# Editing a minibinder against a DjlA-type domain

The binder covers a surface of several helices and short loops, where hydrophobic side chains lie among polar and charged ones. This surface belongs to the target, a co-chaperone DjlA N-terminal domain-containing protein from Roseobacteraceae. The binder is an 86-residue minibinder that meets it with its fifth and sixth helices and the loop between them.

Target sequence: MGLFSKLRKGGSASSDSLTKAVLMPSVMTMISDGSVDDSELMQLANLCTFSPIFAGQTPDTTMRQIKELIGELTTGDVQALVDRTKNELTMGMRETAVLFAMRIAMADGRIDEGERKALLIMGSQFEIPENKFMVMFDVTAMLQRAPERVS

Starting binder: MTVKEFLKTPVGKEFLEALKNEDIEKVYKIYKENKKEFKEFKKLLLKETKEELKVFINLFFFFLNVDPEQAKKLIKIIKEIVEELQ

Structure prediction before any mutation:
Amino acid sequence: MGLFSKLRKGGSASSDSLTKAVLMPSVMTMISDGSVDDSELMQLANLCTFSPIFAGQTPDTTMRQIKELIGELTTGDVQALVDRTKNELTMGMRETAVLFAMRIAMADGRIDEGERKALLIMGSQFEIPENKFMVMFDVTAMLQRAPERVS
Amino acid sequence: MTVKEFLKTPVGKEFLEALKNEDIEKVYKIYKENKKEFKEFKKLLLKETKEELKVFINLFFFFLNVDPEQAKKLIKIIKEIVEELQ
């Protein structure tokens, strides 16, 4: 059993509603950039395979959840959906959900001030304290750092 | 009432001009001062817009209410939608 097999099995089982709720901030972030490119959506789905929350869930199932969230955001009351999603998540799961959104926003190794402010507002919607948000943001930026060469 | 008819009202004309200039601060001011009118305008816009573009309208007004700078990211898409319907 390799490390990746252990990671996929090691988390507690998640419900479809829990994993879908965790995806919501990432989906909103992607839409607000003006695009729902399938390649970007699949990157989010693939990223999820390495998280205990999504253990036992295929990228295809995650893509279905993303498409369902886009549909709900299309027809529904967005503030009510955000509030409901927040209330379905513990504070820890809200932190995880926003971290996924941060990683997606930084997928190309860059983030500008507008993108940082947008993520801060999403964190505020989930009642994440600003000081914790800043730690989350800095660590994600370290994770997504572009290659550097030793001079 | 249609989107076109709304855009001929004084509030609608001011909004359209601000939108054409991509002036999110002015768009937000007009929106905030006329929330009842814009609640109805959003319904009209959703009714008259292609299904695949409705999510942008919903998110634009959500972000306009929460953080106008985030709504600014969508302003060009909203401008195009509104200009098609005027």

All structures and outcomes here come from a structural model: they are likely, but no experiment has checked them. Each design edits the template, meaning the best binder so far, and is compared with it.

## Design 1: F56Y/L74F

Is F56Y/L74F predicted to bind the target less well than the template?

Result: Yes, less well. In the binder's fifth helix, Phe56 rests against target Ile31 and Gly34, while Tyr56 keeps only Ile31. In the sixth helix, Phe74 meets target Ser32 just as Leu74 does. The added hydroxyl or the bulkier ring may fit poorly, but the two effects cannot be separated.

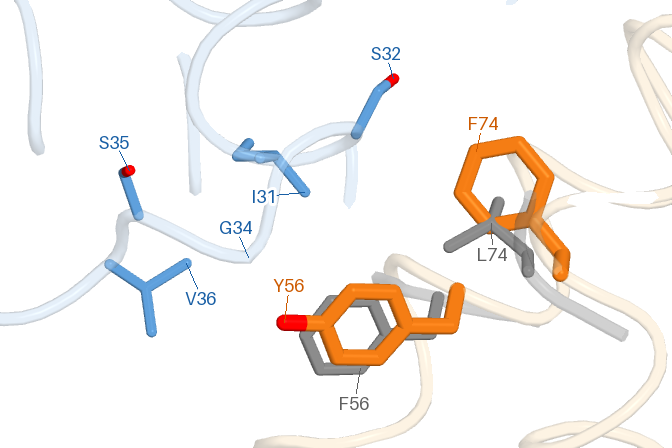
F56Y/L74F near target Ile31, Ser32 and Gly34, with old side chains gray, new ones orange and target residues blue. Only one of the repeated predictions is pictured each time, with dashes for its possible hydrogen bonds; the description keeps to bonds found in a majority of the models.

## Design 2: F62L/L74Y

Should F62L/L74Y be prioritized when choosing binders to make?

Result: No, predicted binding falls sharply. The template's Phe62, in the fifth helix, lies against target Met28, Val78 and Gln79, and its Leu74 against Ser32. The variant cannot be placed reliably, so its contacts are unknown. Losing a ring from a largely hydrophobic site could be responsible, as could crowding by tyrosine.

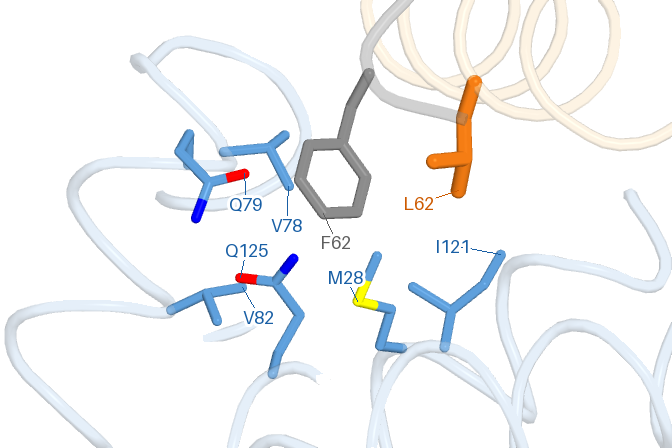
F62L beside target Met28, Val78 and Gln79.

## Design 3: D67R

Is it true that D67R leaves predicted binding unaffected?

Result: No, it drops. Binder Asp67 sits in the connecting loop and touches target Ile121. With arginine there, the model finds no dependable arrangement of the complex. A long, positive side chain near target Lys117 might be repelled, though no contact confirms this.

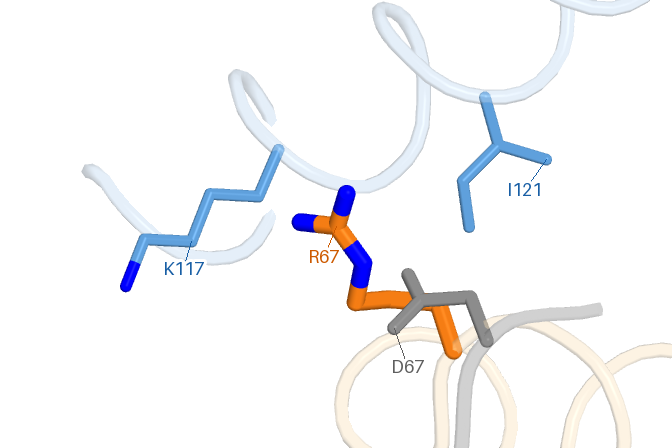
D67R with target Lys117 and Ile121.

## Design 4: F62W

How does F62W change predicted binding?

Result: It boosts it. Binder Trp62 keeps phenylalanine's contacts with target Met28, Val78 and Gln79, extends to Val82 and Gln125, and forms a hydrogen bond to Gln79. The larger ring probably fills the site better, and its NH offers a donor that phenylalanine lacks. The gain comes even though binder Asn58 loses its hydrogen bond to the target's Gly76 backbone. This design becomes the template.

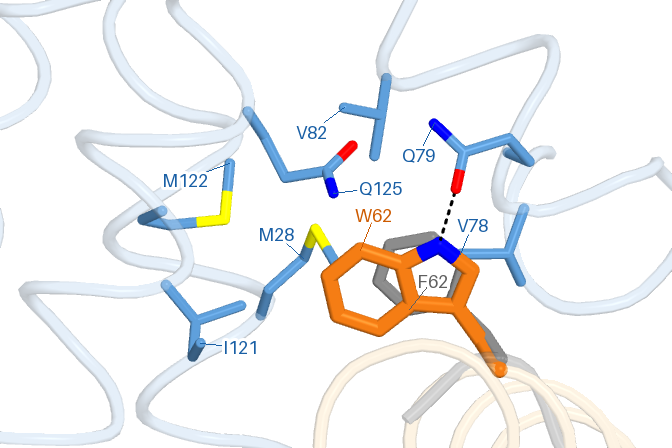
F62W among target Met28, Val78, Gln79, Val82 and Gln125.

## Design 5: E51F/F63L

Is E51F/F63L an expected gain or loss for binding?

Result: A loss. Both edits lie in the fifth helix. Binder Glu51 only grazes target Thr74 and Thr75, and Phe51 sits more firmly on them. However, Leu63 retains little of Phe63's contact with target Ser32, and binder Val66 loses target Ile121. The weaker packing may outweigh the new contact, although neither edit is tested alone.

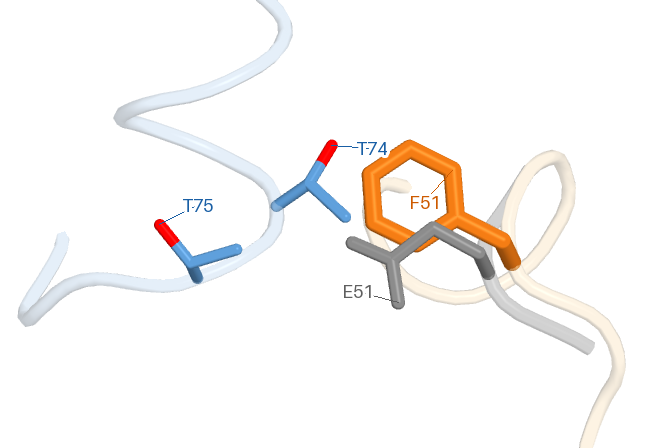
E51F next to target Thr74 and Thr75.

## Design 6: F56L

Say we build F56L into the binder. Does the model predict gain, loss or no real change?

Result: Loss. Binder Leu56 still touches target Ile31 but gives up Gly34. A flat ring can lie close to glycine's exposed backbone, and in this template the shorter leucine apparently finds nothing to replace that contact.

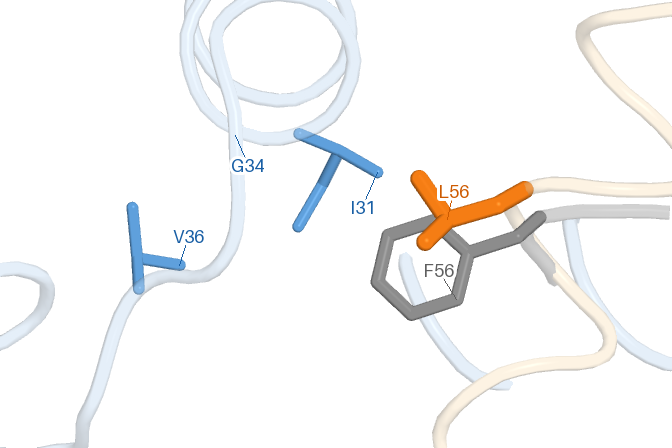
F56L near target Ile31, Gly34 and Val36.

## Design 7: V66L/K73Q

Is V66L/K73Q expected to bind less well than the template?

Result: No, it is predicted to bind better. At the end of the binder's fifth helix, Val66 rests on target Ile121, whereas Leu66 brushes Gln79, Ile121 and Gln125. In the sixth helix, Lys73 forms a salt bridge with target Asp33, whereas Gln73 lightly touches Ser32, Asp33, Gly114 and Glu115.

These looser contacts do not readily explain the gain, and neither edit can take the credit alone. The salt bridge does appear dispensable, perhaps because water competes for exposed charges. Both edits enter the template.

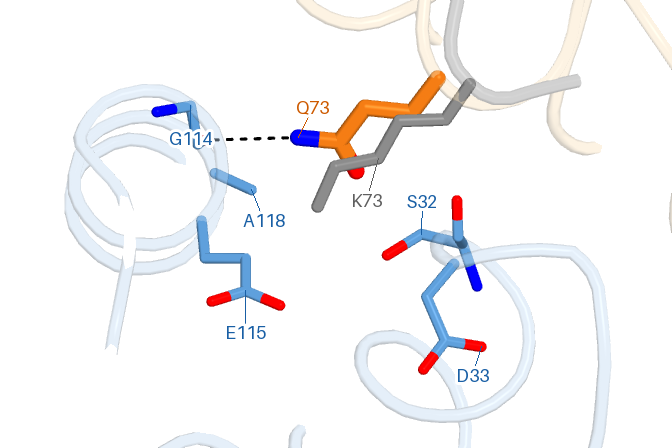
K73Q among target Ser32, Asp33, Gly114 and Glu115.

## Design 8: E51T/W62L

Does E51T/W62L deserve priority among binders to make?

Result: No, predicted binding falls steeply, and the model cannot settle on a bound position. In the template, Glu51 just reaches target Thr74, while Trp62 spans Met28, Val78, Gln79, Val82, Ile121 and Gln125. Leucine is much smaller and cannot make the hydrogen bond to Gln79, so W62L is the likelier cause, though the pairing leaves this unproven.

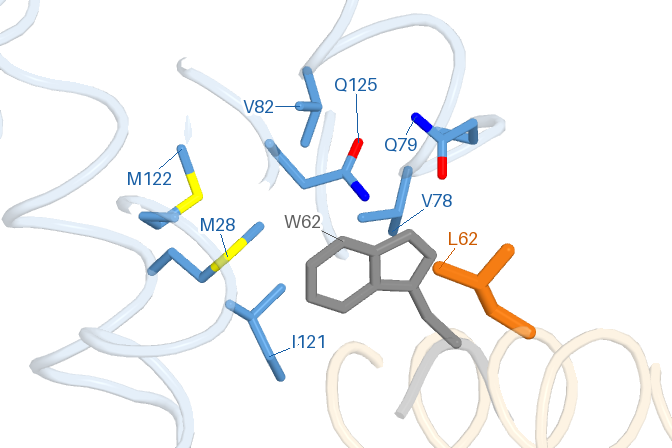
W62L with target Met28, Val78, Gln79, Val82 and Ile121.

## Design 9: W62I

Is it true that W62I makes no difference to predicted binding?

Result: No, it drops greatly, again without a trustworthy placement. This time the removal of binder Trp62, with its broad packing and its bond to target Gln79, is the only change. Isoleucine is hydrophobic too, so the site seems to need the size and shape of an aromatic ring. That reading also fits both designs carrying Leu62.

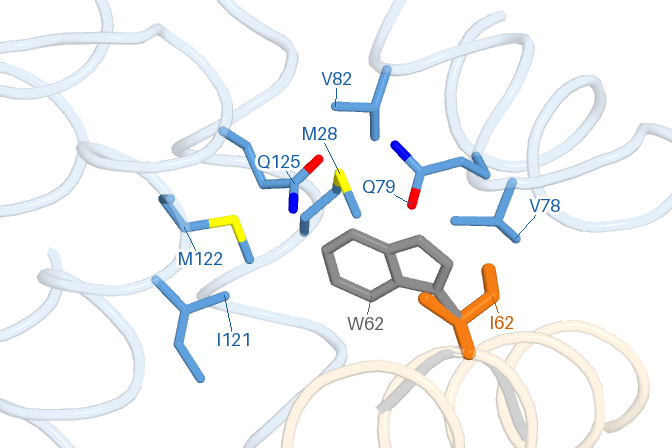
W62I laid onto the template's pose, with target Met28, Val78, Gln79 and Val82.

## Design 10: Q70E

What does Q70E do to predicted binding?

Result: It leaves it about as is. In the binder's sixth helix, Gln70 lies against target Lys117, Ala118 and Ile121. Glu70 keeps these, adds Gly114 and makes a hydrogen bond to the Ala118 backbone, while binder Gln73 gains one to the target's Glu115 backbone. The cost of stripping water from a charged group may cancel these additions. The template keeps Gln70.

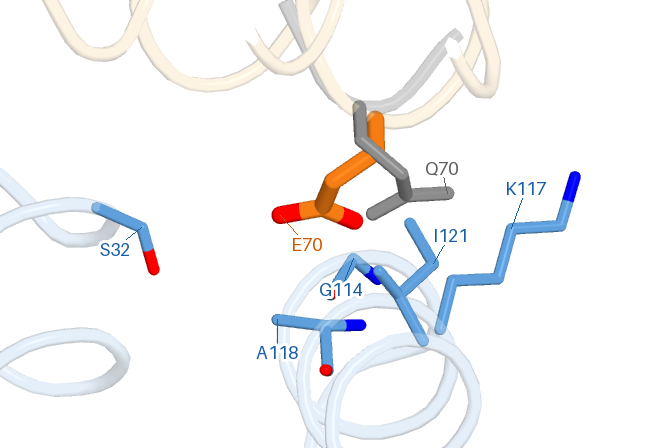
Q70E beside target Gly114, Lys117, Ala118 and Ile121.

## Design 11: F56L

On the template that now carries V66L/K73Q, is F56L a predicted gain or loss?

Result: Neither. Binder Leu56 trades target Ile31 for Val36 and keeps Gly34. Binder Val55 shifts from target Ile31 to Ile70, and binder Leu74 picks up target Asp33. Substitute contacts may be why an edit that hurts in Design 6 is tolerated here: its effect depends on the surrounding residues. The template retains Phe56.

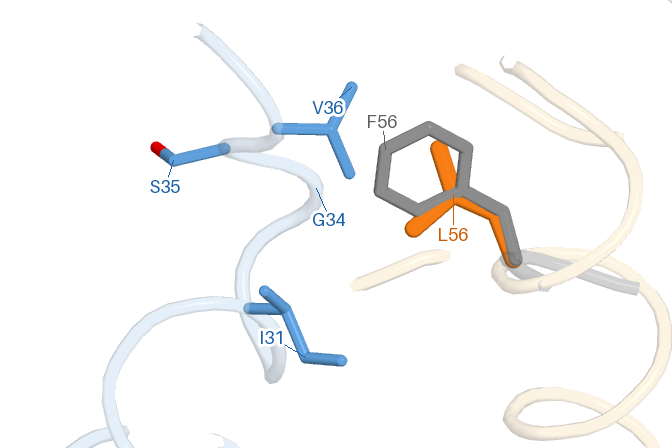
F56L beside target Ile31, Gly34 and Val36.

## Design 12: L59V

Suppose the binder carries L59V. Is the prediction gain, loss or no real change?

Result: Gain. In the middle of the binder's fifth helix, Leu59 contacts target Ile31 and Val78. Val59 keeps Ile31 and exchanges Val78 for Met28, while binder Val55 gains target Ile70. The smaller side chain plausibly lets the helix settle more snugly against this hydrophobic patch. L59V joins the template.

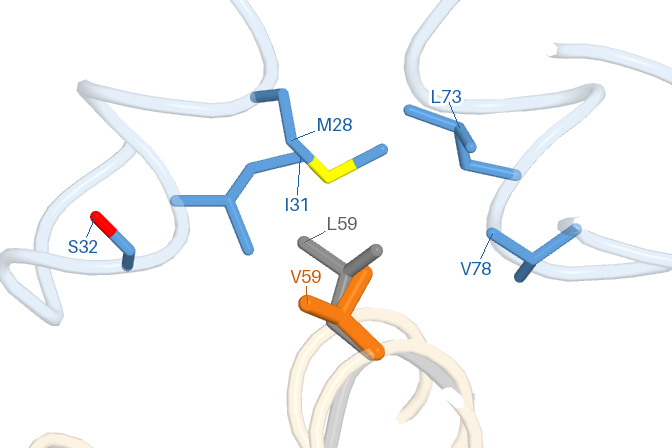
L59V among target Met28, Ile31 and Val78.

## Design 13: E51Q/Q73L

Does the model expect E51Q/Q73L to bind less well than the template?

Result: Yes, less well. Binder Gln51 skims target Thr74 much as Glu51 does. In this template, Gln73 makes a hydrogen bond to the target's Ser32 backbone and leans on Gly114. Leu73 touches Gly114 and Ala118 but cannot form that bond, and binder Ile77 loses target Gly34. The contacts point toward Q73L without isolating it.

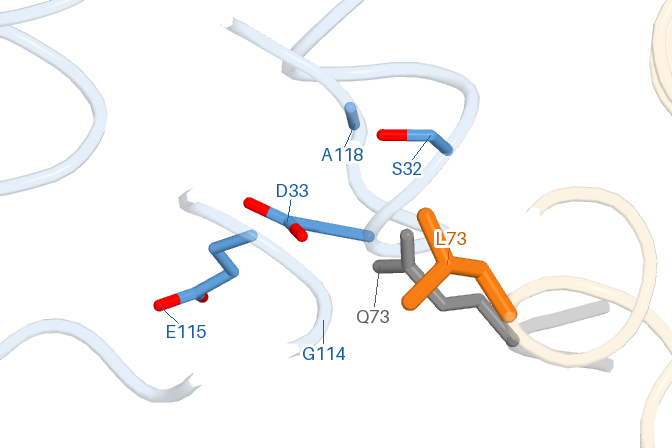
Q73L near target Ser32, Gly114 and Ala118.

## Design 14: E51Y/N58D

Should E51Y/N58D be near the front of the queue for synthesis?

Result: No, predicted binding falls heavily. Binder Tyr51, like Glu51, makes only glancing contact with target Thr74, and now also with Gly71. In the template's fifth helix, Asn58 forms hydrogen bonds to the backbone of target Leu73, Thr74 and, once again, Gly76, and rests on Val78. Asp58 is left with only a contact to Thr74, which binder Val55 loses.

Asparagine's amide can donate hydrogen bonds to backbone carbonyls, whereas aspartate faces them with a negative charge. This makes N58D the probable cause, though tyrosine may contribute.

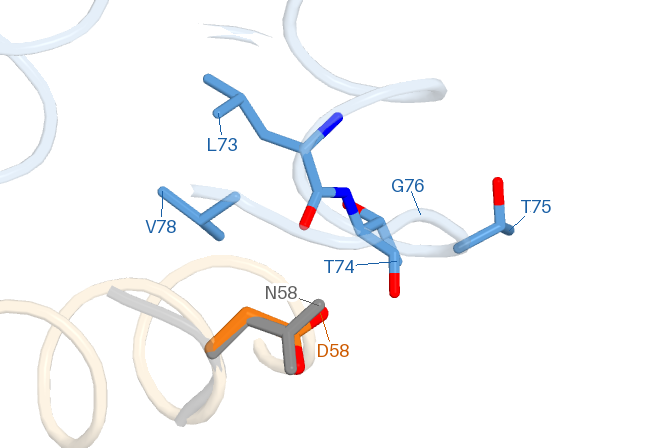
N58D with target Leu73, Thr74, Gly76 and Val78.

## Design 15: E51T

Is it true that E51T leaves predicted binding unaffected?

Result: Yes, essentially. Binder Thr51 and Glu51 both make only slight contact with target Thr74, at the rim of the interface. This supports blaming W62L in Design 8, although the template has changed since. The edit is not kept.

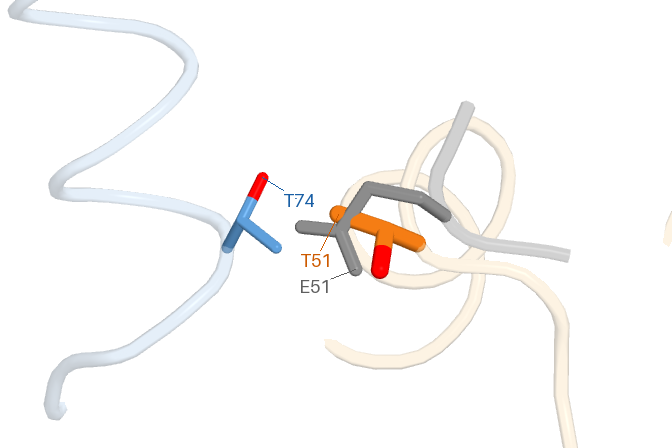
E51T next to target Thr74.

## Design 16: I24V

How does I24V alter expected binding?

Result: It leaves it much the same. Position 24 is in the binder's third helix, and neither isoleucine nor valine has lasting contact with the target. Removing a methyl group there probably goes unfelt at the interface, and the template stands.

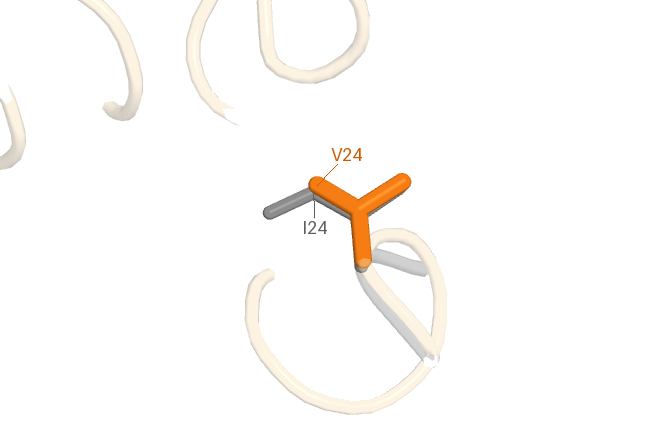
I24V, with no target residue close enough to draw.

## Design 17: Y28F

Is Y28F a computed gain or loss for binding?

Result: Neither one. Binder Tyr28 is also in the third helix and makes no consistent target contact, nor does Phe28. The hydroxyl appears unimportant to the interface, and the edit is not carried forward.

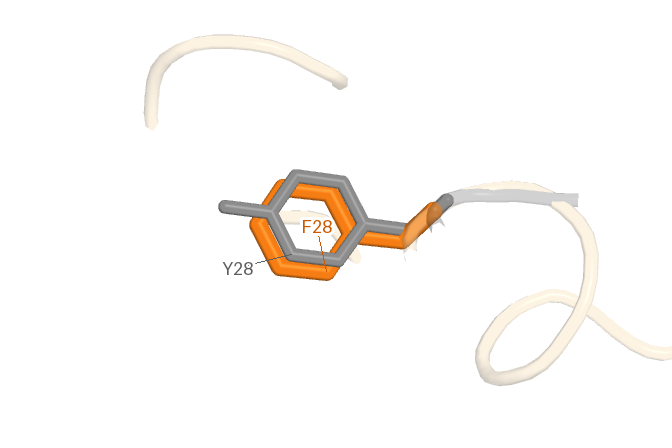
Y28F, with no target residue near enough to show.

## Design 18: Q73M/I77Y

Say we introduce Q73M/I77Y. Is the forecast for binding gain, loss or no real change?

Result: Loss. Binder Met73 touches target Ser32 and Gly114 but lacks glutamine's hydrogen bond to the Ser32 backbone. Further along the sixth helix, Tyr77 meets target Gly34 just as Ile77 does. The missing bond echoes Design 13, although the extra bulk of tyrosine could also matter.

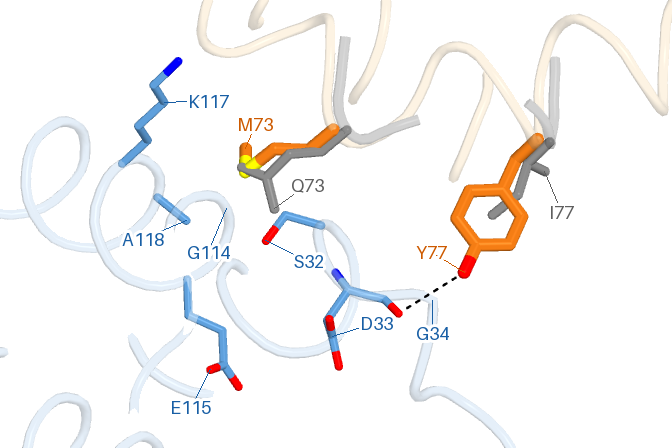
Q73M/I77Y near target Ser32, Gly34 and Gly114.

## What this target wants from a binder

The best binder is Design 12, which carries L59V/F62W/V66L/K73Q. It has a confidently modelled interface and is predicted to bind far better than the starting binder.

Final binder: MTVKEFLKTPVGKEFLEALKNEDIEKVYKIYKENKKEFKEFKKLLLKETKEELKVFINVFFWFLNLDPEQAKQLIKIIKEIVEELQ

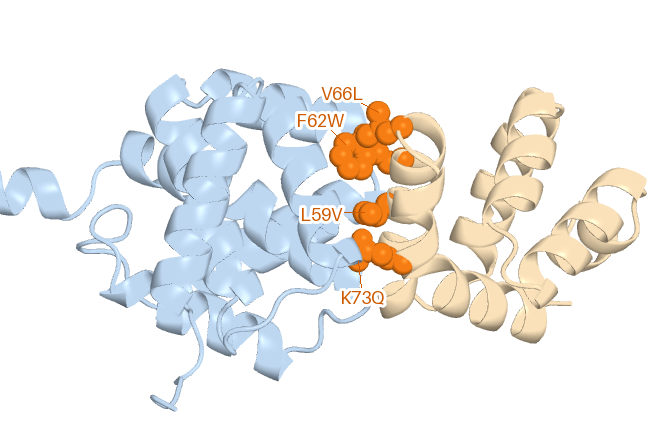
The whole final complex, with the target pale blue, the binder pale orange and side chains that differ from the start as orange spheres.

The predictions favor a large aromatic residue at binder position 62, with tryptophan the best of those tried, covering the site around target Met28, Val78 and Val82 and bonding to Gln79. Position 59 does better with compact valine than with leucine, beside target Met28 and Ile31. Binder Val55, Phe56 and Phe63 extend this hydrophobic face, and leucine at 56 is tolerated in only one of two templates.

The favored polar residues are neutral amides that bond to the target's backbone: binder Asn58 at Leu73, Thr74 and Gly76, and binder Gln73 at Ser32. The evidence for both comes from paired edits, as does that for Leu66. Binder position 70 accepts glutamine or glutamate, and the single edits at 24, 28 and 51 change little.

The predictions argue against aliphatic residues at binder position 62 and arginine at 67. Less certainly, they discourage aspartate at 58, leucine at 63, hydrophobic replacements at 73, and aromatic rings at 74 or 77.